Designing a nanobody against sucrose-6-phosphate hydrolase

The target is sucrose-6-phosphate hydrolase from Hydrogenibacillus schlegelii, or possibly one domain of it. The site comprises Met1, the stretch from Ile110 to Glu120, which forms two strands joined by a short loop, and Arg19 in a helix.

Target sequence: MAVTRGDRLEIDLTFDVARSTAHRFGIDVRASSNRRERTRLLYDRRARRFRFDRSRSGIVGGVREVSLSAERLRLHLFIDRSSVELFVNDGERSFTARVYPDPGSDGVLIFAEGGAVVVESMRVWRLKNIWAGMLH

Starting nanobody: QVQLAETGGGLVQPGGARTLSCAASESSFFTIRMGWYRQAPGKPRELVAEISSDGRPTYGDSLKGRFTISRDNAANTVNLQMNNLAPEDTALYYCNALVRFSSILLKYWGQGTQVTVSS

Computed backbone of the complex, before any changes:
């Protein structure tokens, strides 16, 4: 499901994991139109693991994976062109990483595999260029 | 993108009746369920009633005998008829909608309408 487009965003997304049937679900950011380039945030319910996947984020990046068992999954993201900062479940896990996507890769999409995912809430803010505001 | 507007709250005498209404800002074409939840001070939010797009209702455990949910798809609204109200029914009543987009189910919430049953 396409949510929006942007390369400078704050996203606050909560999944109702307990009410979801999907085996794997999450959000792609900085995605190309064909989705071959993306930064993927994925929860695997069967494995009870959360993955921050930069393997298709421009330059070959790593995959970080942690154990996570939760009835709710809150993803609080800050995207600023080539940086992604993520807080999971009010800071139980945090990730900060560089990504190197094409400038046109600005897609934001929610996905689910092997069933349906329930989105409890989602808010998206566009971040202003702080240099433009400071020069006034 | 779906906005929910609740109306019909207010002060009511014990044993009284009240109808809550919820209007959705957009077509209910993809709406698979709408309903009502309530939250009293110091208590968790609880299901009051919900109704599927085909008109099948489900009620909270202790409420189905006094409360009736109905749906008007043409007006894109759901109504909660509440009868024989008691002080324990005092709460903030929230409209809720579940909207399907392929394998993604989106929950939407209204801001709530207060129902107060005086003693």
């Amino acid at each position: 499901m396409a949510v929006t487009r942007g390369d400078r965003l704050e996203i606050d997304l909560t999944f109702d994991v307990a009410r979801s049937t999907a085996h794997r679900f999450g959000i792609d950011v900085r995605a190309s139109s064909n989705r071959r380039e993306r930064t993927r945030l994925l929860y695997d319910r069967r494995a009870r693991r959360f993955r921050f996947d930069r393997s298709r984020s421009g330059i070959v990046g790593g995959v970080r994976e942690v154990s996570l068992s939760a009835e709710r999954l809150r993803l609080h993201l800050f995207i600023d062109r080539s940086s992604v900062e993520l807080f999971v479940n009010d800071g139980e896990r945090s990730f900060t990483a560089r990504v190197y996507p094409d400038p046109g890769s600005d897609g934001v999409l929610i996905f689910a595999e092997g069933g349906a995912v329930v989105v409890e809430s989602m808010r998206v803010w566009r971040l202003k260029n702080i240099w433009a505001g400071m020069l006034h | 993108q779906v906005q929910l507007a609740e109306t019909g709250g207010g002060l009511v005498q014990p044993g009284g009746a009240r109808t809550l209404s919820c209007a959705a800002s957009e077509s209910s074409f993809f709406t698979i369920r709408m309903g009502w939840y309530r939250q009293a001070p110091g208590k968790p939010r609880e299901l009051v009633a919900e109704i599927s797009s085909d008109g099948r209702p489900t009620y909270g455990d202790s409420l189905k005998g006094r409360f009736t949910i109905s749906r008007d798809n043409a007006a894109n609204t759901v109504n909660l008829q509440m009868n024989n109200l008691a002080p324990e029914d005092t709460a903030l009543y929230y409209c809720n909608a579940l909207v399907r987009f392929s394998s993604i189910l989106l929950k939407y919430w209204g801001q709530g309408t207060q129902v107060t049953v005086s003693s």

Every structure and outcome here is a computed prediction, and none rests on a binding measurement. Residues are numbered sequentially along each chain, without an antibody numbering scheme. Initially, the nanobody's CDR3 loop pairs its backbone with the target's Val117 and Val119. Each step edits the nanobody and is compared with the baseline, the best design so far.

1. What follows from Ser103Asn and Leu106Phe, when Ser103 makes a backbone hydrogen bond with the target's Val117 and Leu106 rests against its Met1 and Val119? The design is expected to be a stronger binder, and both edits enter the baseline. The old contacts persist. Asn103 adds hydrogen bonds to the target's backbone at Ala112 and Gly115 and touches Ala116, while Phe106 also reaches Ile110. The longer amide and the larger ring could each contribute.

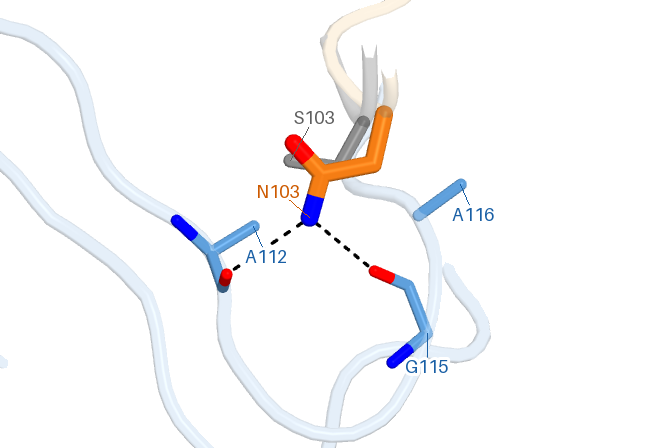
Ser103Asn beside Ala112, Gly115 and Ala116, with the old side chain gray, the new one orange and target residues blue. Dashes in these pictures mark polar contacts in a single prediction; only those that persist from model to model count as bonds in the text.

2. Leu98 only grazes the target's Val118, so what does Leu98Ile do? Predicted binding is essentially unchanged, and the baseline stands. Ile98 has no lasting target contact, but there was probably little to lose.

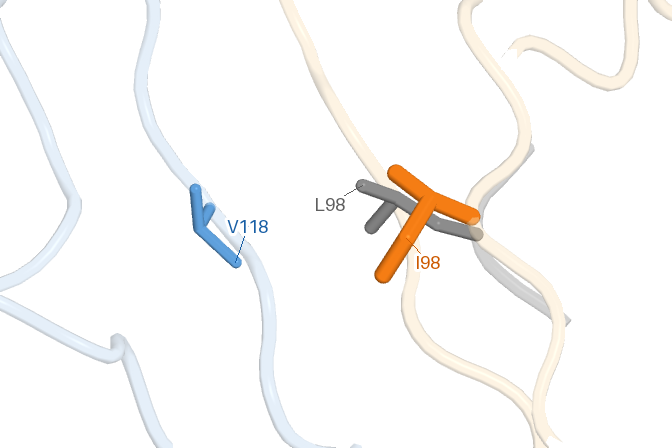
Leu98Ile near the target's Val118.

3. What if Leu98Ile comes with Ile104Leu, where Ile104 nestles against the target's Met1, Ile110, Phe111 and Val117? A weaker binder is expected, so neither edit is kept. Leu104 retains only Met1 and Ile110. Since Leu98Ile alone was neutral, position 104 is the likely cause: moving the side chain's branch outward seems to spoil its fit.

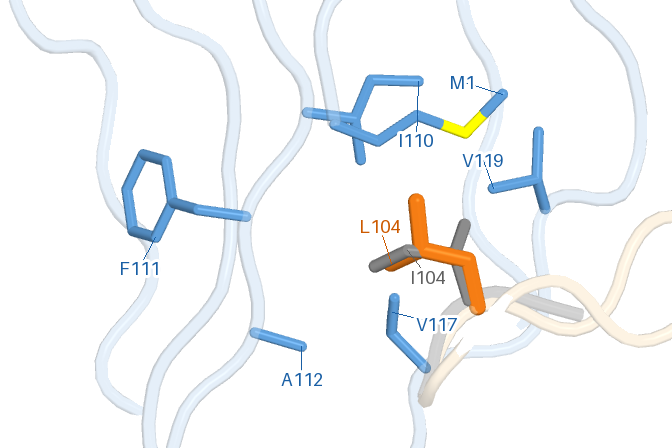
Ile104Leu among the target's Met1, Ile110, Phe111 and Val117.

4. How does Ile104Val in that same hydrophobic patch fare alongside Phe101Ile, which replaces a ring lying on the target's Met1? The pair is expected to bind about as well as the baseline, which stays. Ile101 still touches Met1, and Val104 gives up only Phe111. Valine branches near the backbone as isoleucine does, which may preserve the contact with Val117.

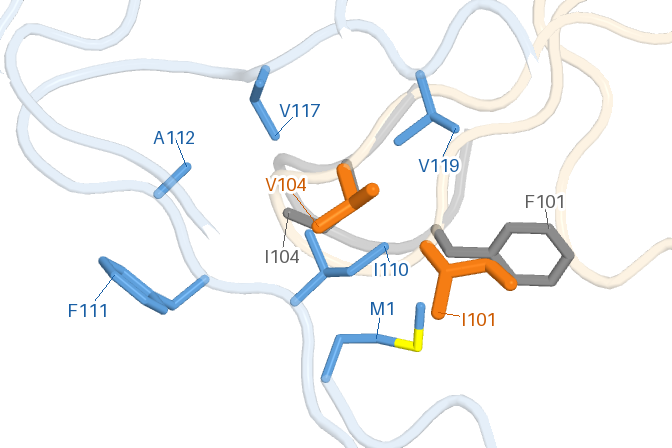
Ile104Val and Phe101Ile with the target's Met1, Ile110, Phe111 and Val117.

5. Leu105 lies against the target's Ala116 and Val118 and pairs its backbone with Val117 and Val119. What comes of Leu105Tyr? Expected binding holds level, and the edit is set aside. Tyr105 reproduces those contacts, though neighboring Ile104 loses Phe111. The position apparently has room for a ring without rewarding it.

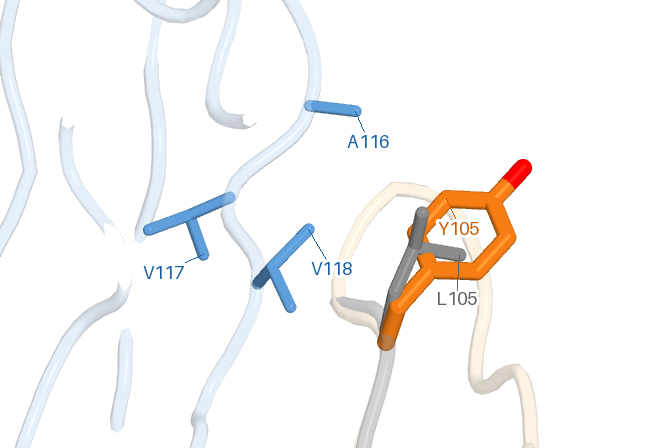
Leu105Tyr beside the target's Ala116, Val117 and Val118.

6. Asn103 bonds to the target's loop backbone, while Lys107 forms salt bridges with its Asp16 and Glu120 and touches Val118. What do Asn103Asp and Lys107Asp do together? They are expected to make a weaker binder and are dropped. Asp103 loses the hydrogen bonds to Ala112 and Gly115, plausibly because a carboxylate cannot donate to backbone carbonyls. Asp107 trades lysine's salt bridges for one with Arg19, and Phe106 leaves Ile110. Either edit could be responsible.

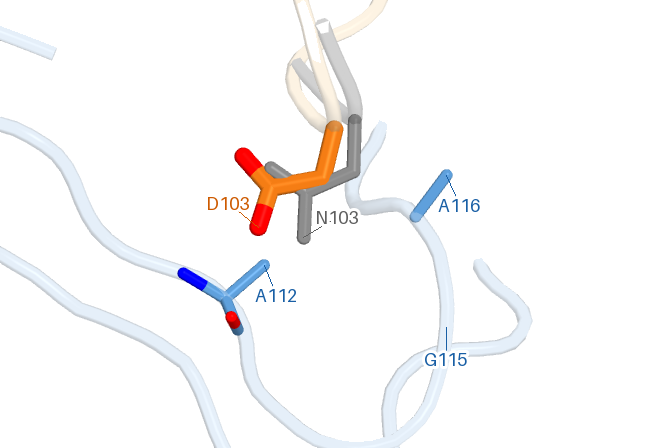
Asn103Asp near the target's Ala112, Gly115 and Ala116.

7. What happens with Leu105Asn, which puts a polar group where leucine covers the target's Ala116 and Val118? No real change in binding is predicted, and leucine remains. Asn105 loses Ala116 but keeps Val118 and the strand pairing, suggesting that the backbone matters most here.

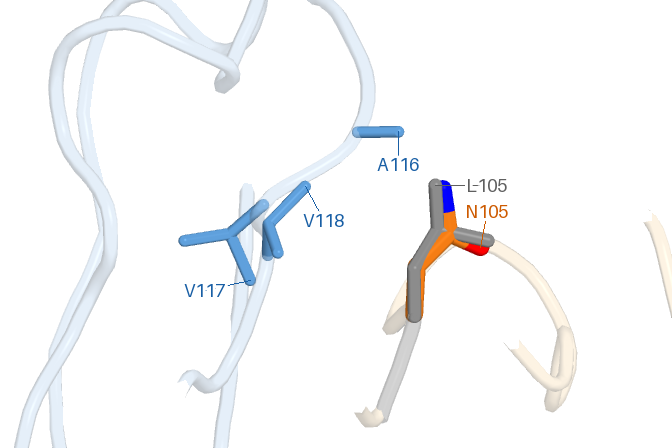
Leu105Asn beside the target's Ala116, Val117 and Val118.

8. Ile104 and Phe106 both touch the target's Met1 and Ile110. How do Ile104Thr and Phe106Tyr affect the design? It is expected to be a much weaker binder, and the baseline is retained. Thr104 touches only Val117 and Val119. Tyr106 and Phe101 both lose Met1, and Asn103 loses Gly115 and Ala116. A hydroxyl at 104 may suit this hydrophobic patch poorly, though the edits are not separated here.

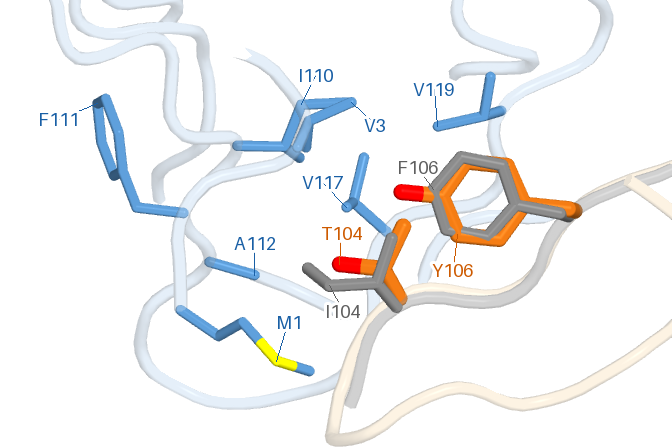
Ile104Thr and Phe106Tyr near the target's Met1, Ile110, Val117 and Val119.

9. And if Phe106Tyr, at the ring contacting the target's Met1, Ile110 and Val119, is paired with Leu105Tyr over Ala116 and Val118? Predicted strength stays about the same, so neither is adopted. Tyr105 keeps leucine's contacts, Tyr106 loses Met1, and Ile104 loses Met1 and Phe111. The nanobody's Trp109 gains a hydrogen bond to Glu120's backbone. Tyr106 can thus be tolerated, which points toward Thr104 as the main problem in step 8.

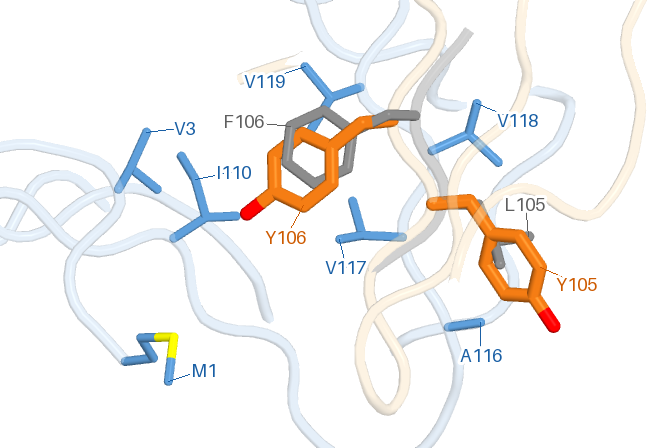
Leu105Tyr and Phe106Tyr with the target's Met1, Ile110, Ala116, Val118 and Val119.

10. What does Leu105Phe make of leucine's place on the target's Ala116 and Val118? The design is expected to be neither stronger nor weaker, leaving the baseline intact. Phe105 keeps the same partners, while Phe106 gains Val3 and Ile104 loses Phe111. Again, side-chain identity at 105 seems to matter little.

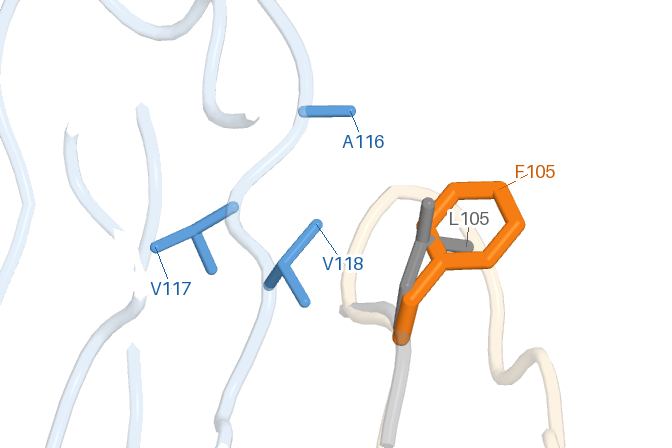
Leu105Phe beside the target's Ala116, Val117 and Val118.

11. Phe101 and Phe106 share the target's Met1. What results from Phe101Pro with Phe106Tyr? A far weaker binder is expected, and both edits are discarded. Pro101 has no steady contact, Tyr106 holds only Val119, and Ile104 loses Met1. A new salt bridge from the nanobody's Glu50 to Arg19 does not compensate. Given step 9, proline is the likelier culprit, perhaps by constraining the loop and uncovering Met1.

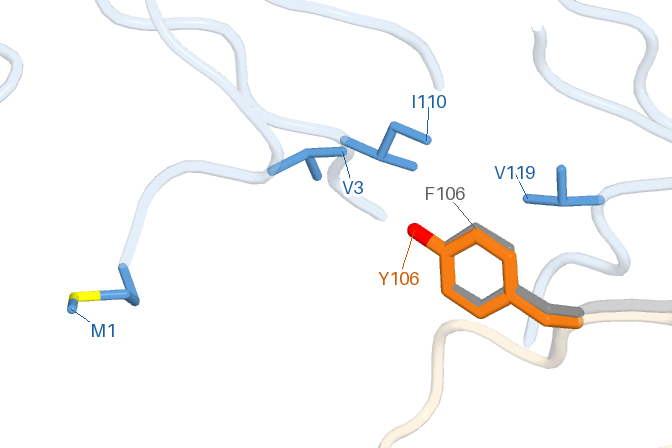
Phe106Tyr near the target's Met1, Val3, Ile110 and Val119.

12. Lys107 bridges to the target's Asp16 and Glu120, touches Val118 and pairs its backbone with Val119. What is the effect of Lys107Ser? This is expected to be a stronger binder and becomes the baseline. Ser107 keeps only the backbone bond, Asn103 loses Ala116, and Phe106 loses Ile110. However, the nanobody's Asn96 now hydrogen-bonds to Arg19, and Leu98 lies against it. Removing a long, positive side chain probably lets that arginine settle onto the nanobody.

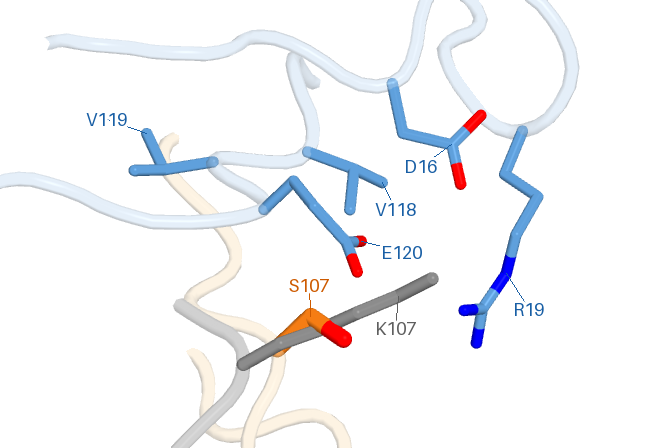
Lys107Ser near the target's Asp16, Arg19, Val119 and Glu120.

13. Phe30 in CDR1 has no steady target contact, and Phe101 touches the target's Met1. What about Phe30Pro with Phe101Tyr? The prediction is a stronger binder, so both edits carry forward. Pro30 remains out of contact and Tyr101 still rests on Met1. The contacts do not explain the gain or show which edit provides it.

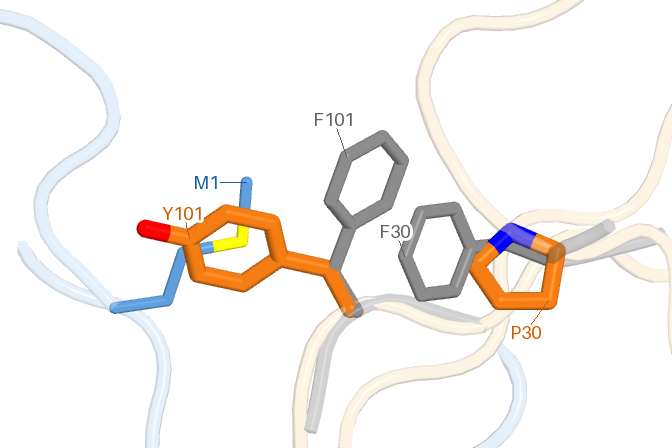
Phe101Tyr and Phe30Pro, with the target's Met1.

14. With Leu98 against the target's Arg19 and Ser107 backbone-bonded to Val119, what do Leu98Met and Ser107Asp bring? The result is expected to be a much weaker binder and is not kept. Met98 shifts to Val118. Asp107 forms a salt bridge with Arg19 and touches Glu120, but sits near the like-charged Asp16. The nanobody's Tyr37 and Asn96 lose their hydrogen bonds to Arg19, and Trp109 loses its bond to Glu120. Disruption of this polar network may explain the drop, though neither edit is isolated.

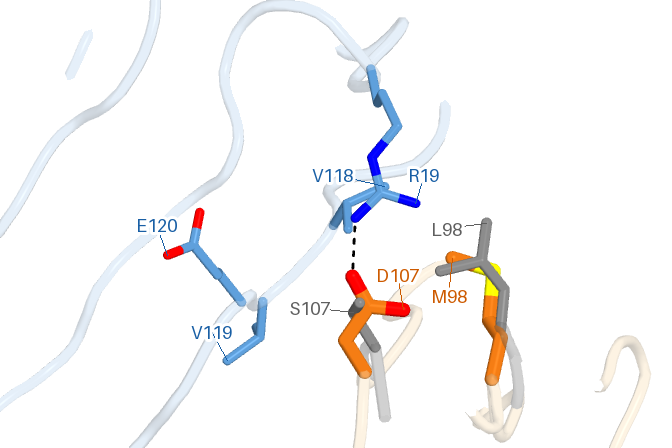
Ser107Asp and Leu98Met near the target's Arg19, Val118, Val119 and Glu120.

15. Asn96 hydrogen-bonds to the target's Arg19, and Leu105 covers Ala116 and Val118. How do Asn96Asp and Leu105Ile fare? Much weaker binding is expected, and the baseline holds. Ile105 preserves leucine's contacts and Asp96 forms a salt bridge with Arg19, but hydrogen bonds vanish from Tyr37 to Arg19, Asn103 to Gly115 and Trp109 to Glu120. The earlier tolerance at 105 makes Asp96 suspect, although isoleucine was never tested alone.

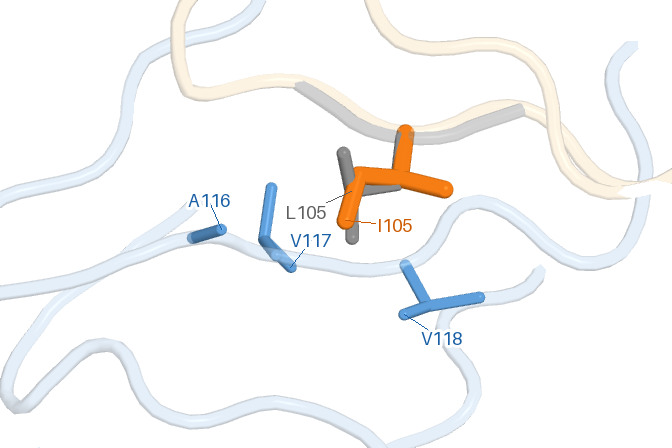
Leu105Ile beside the target's Ala116, Val117 and Val118.

The best design comes from step 13 and carries Phe30Pro, Phe101Tyr, Ser103Asn, Leu106Phe and Lys107Ser. It is expected to be a far stronger binder than the start, and its interface is predicted with confidence.

Final nanobody: QVQLAETGGGLVQPGGARTLSCAASESSFPTIRMGWYRQAPGKPRELVAEISSDGRPTYGDSLKGRFTISRDNAANTVNLQMNNLAPEDTALYYCNALVRYSNILFSYWGQGTQVTVSS

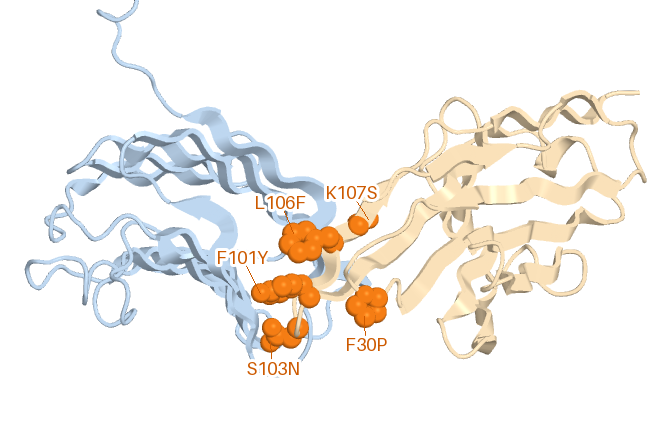
The final complex, with the target pale blue, the nanobody pale orange and side chains that differ from the start as orange spheres.

For this target, the predictions favor a CDR3 whose backbone at 103, 105 and 107 pairs with the target's Val117 and Val119. They favor asparagine at 103 for the loop backbone, isoleucine or perhaps valine at 104 for the hydrophobic patch, and Tyr101 and Phe106 against Met1. Position 105 accepts varied side chains. Small, neutral Ser107 is preferred, with the nanobody's Tyr37, Asn96 and Leu98 meeting Arg19 and its Trp109 meeting Glu120. On the evidence of paired edits, the predictions discourage leucine or threonine at 104, proline at 101, and aspartate at 96, 103 or 107, even where it gains a salt bridge to Arg19.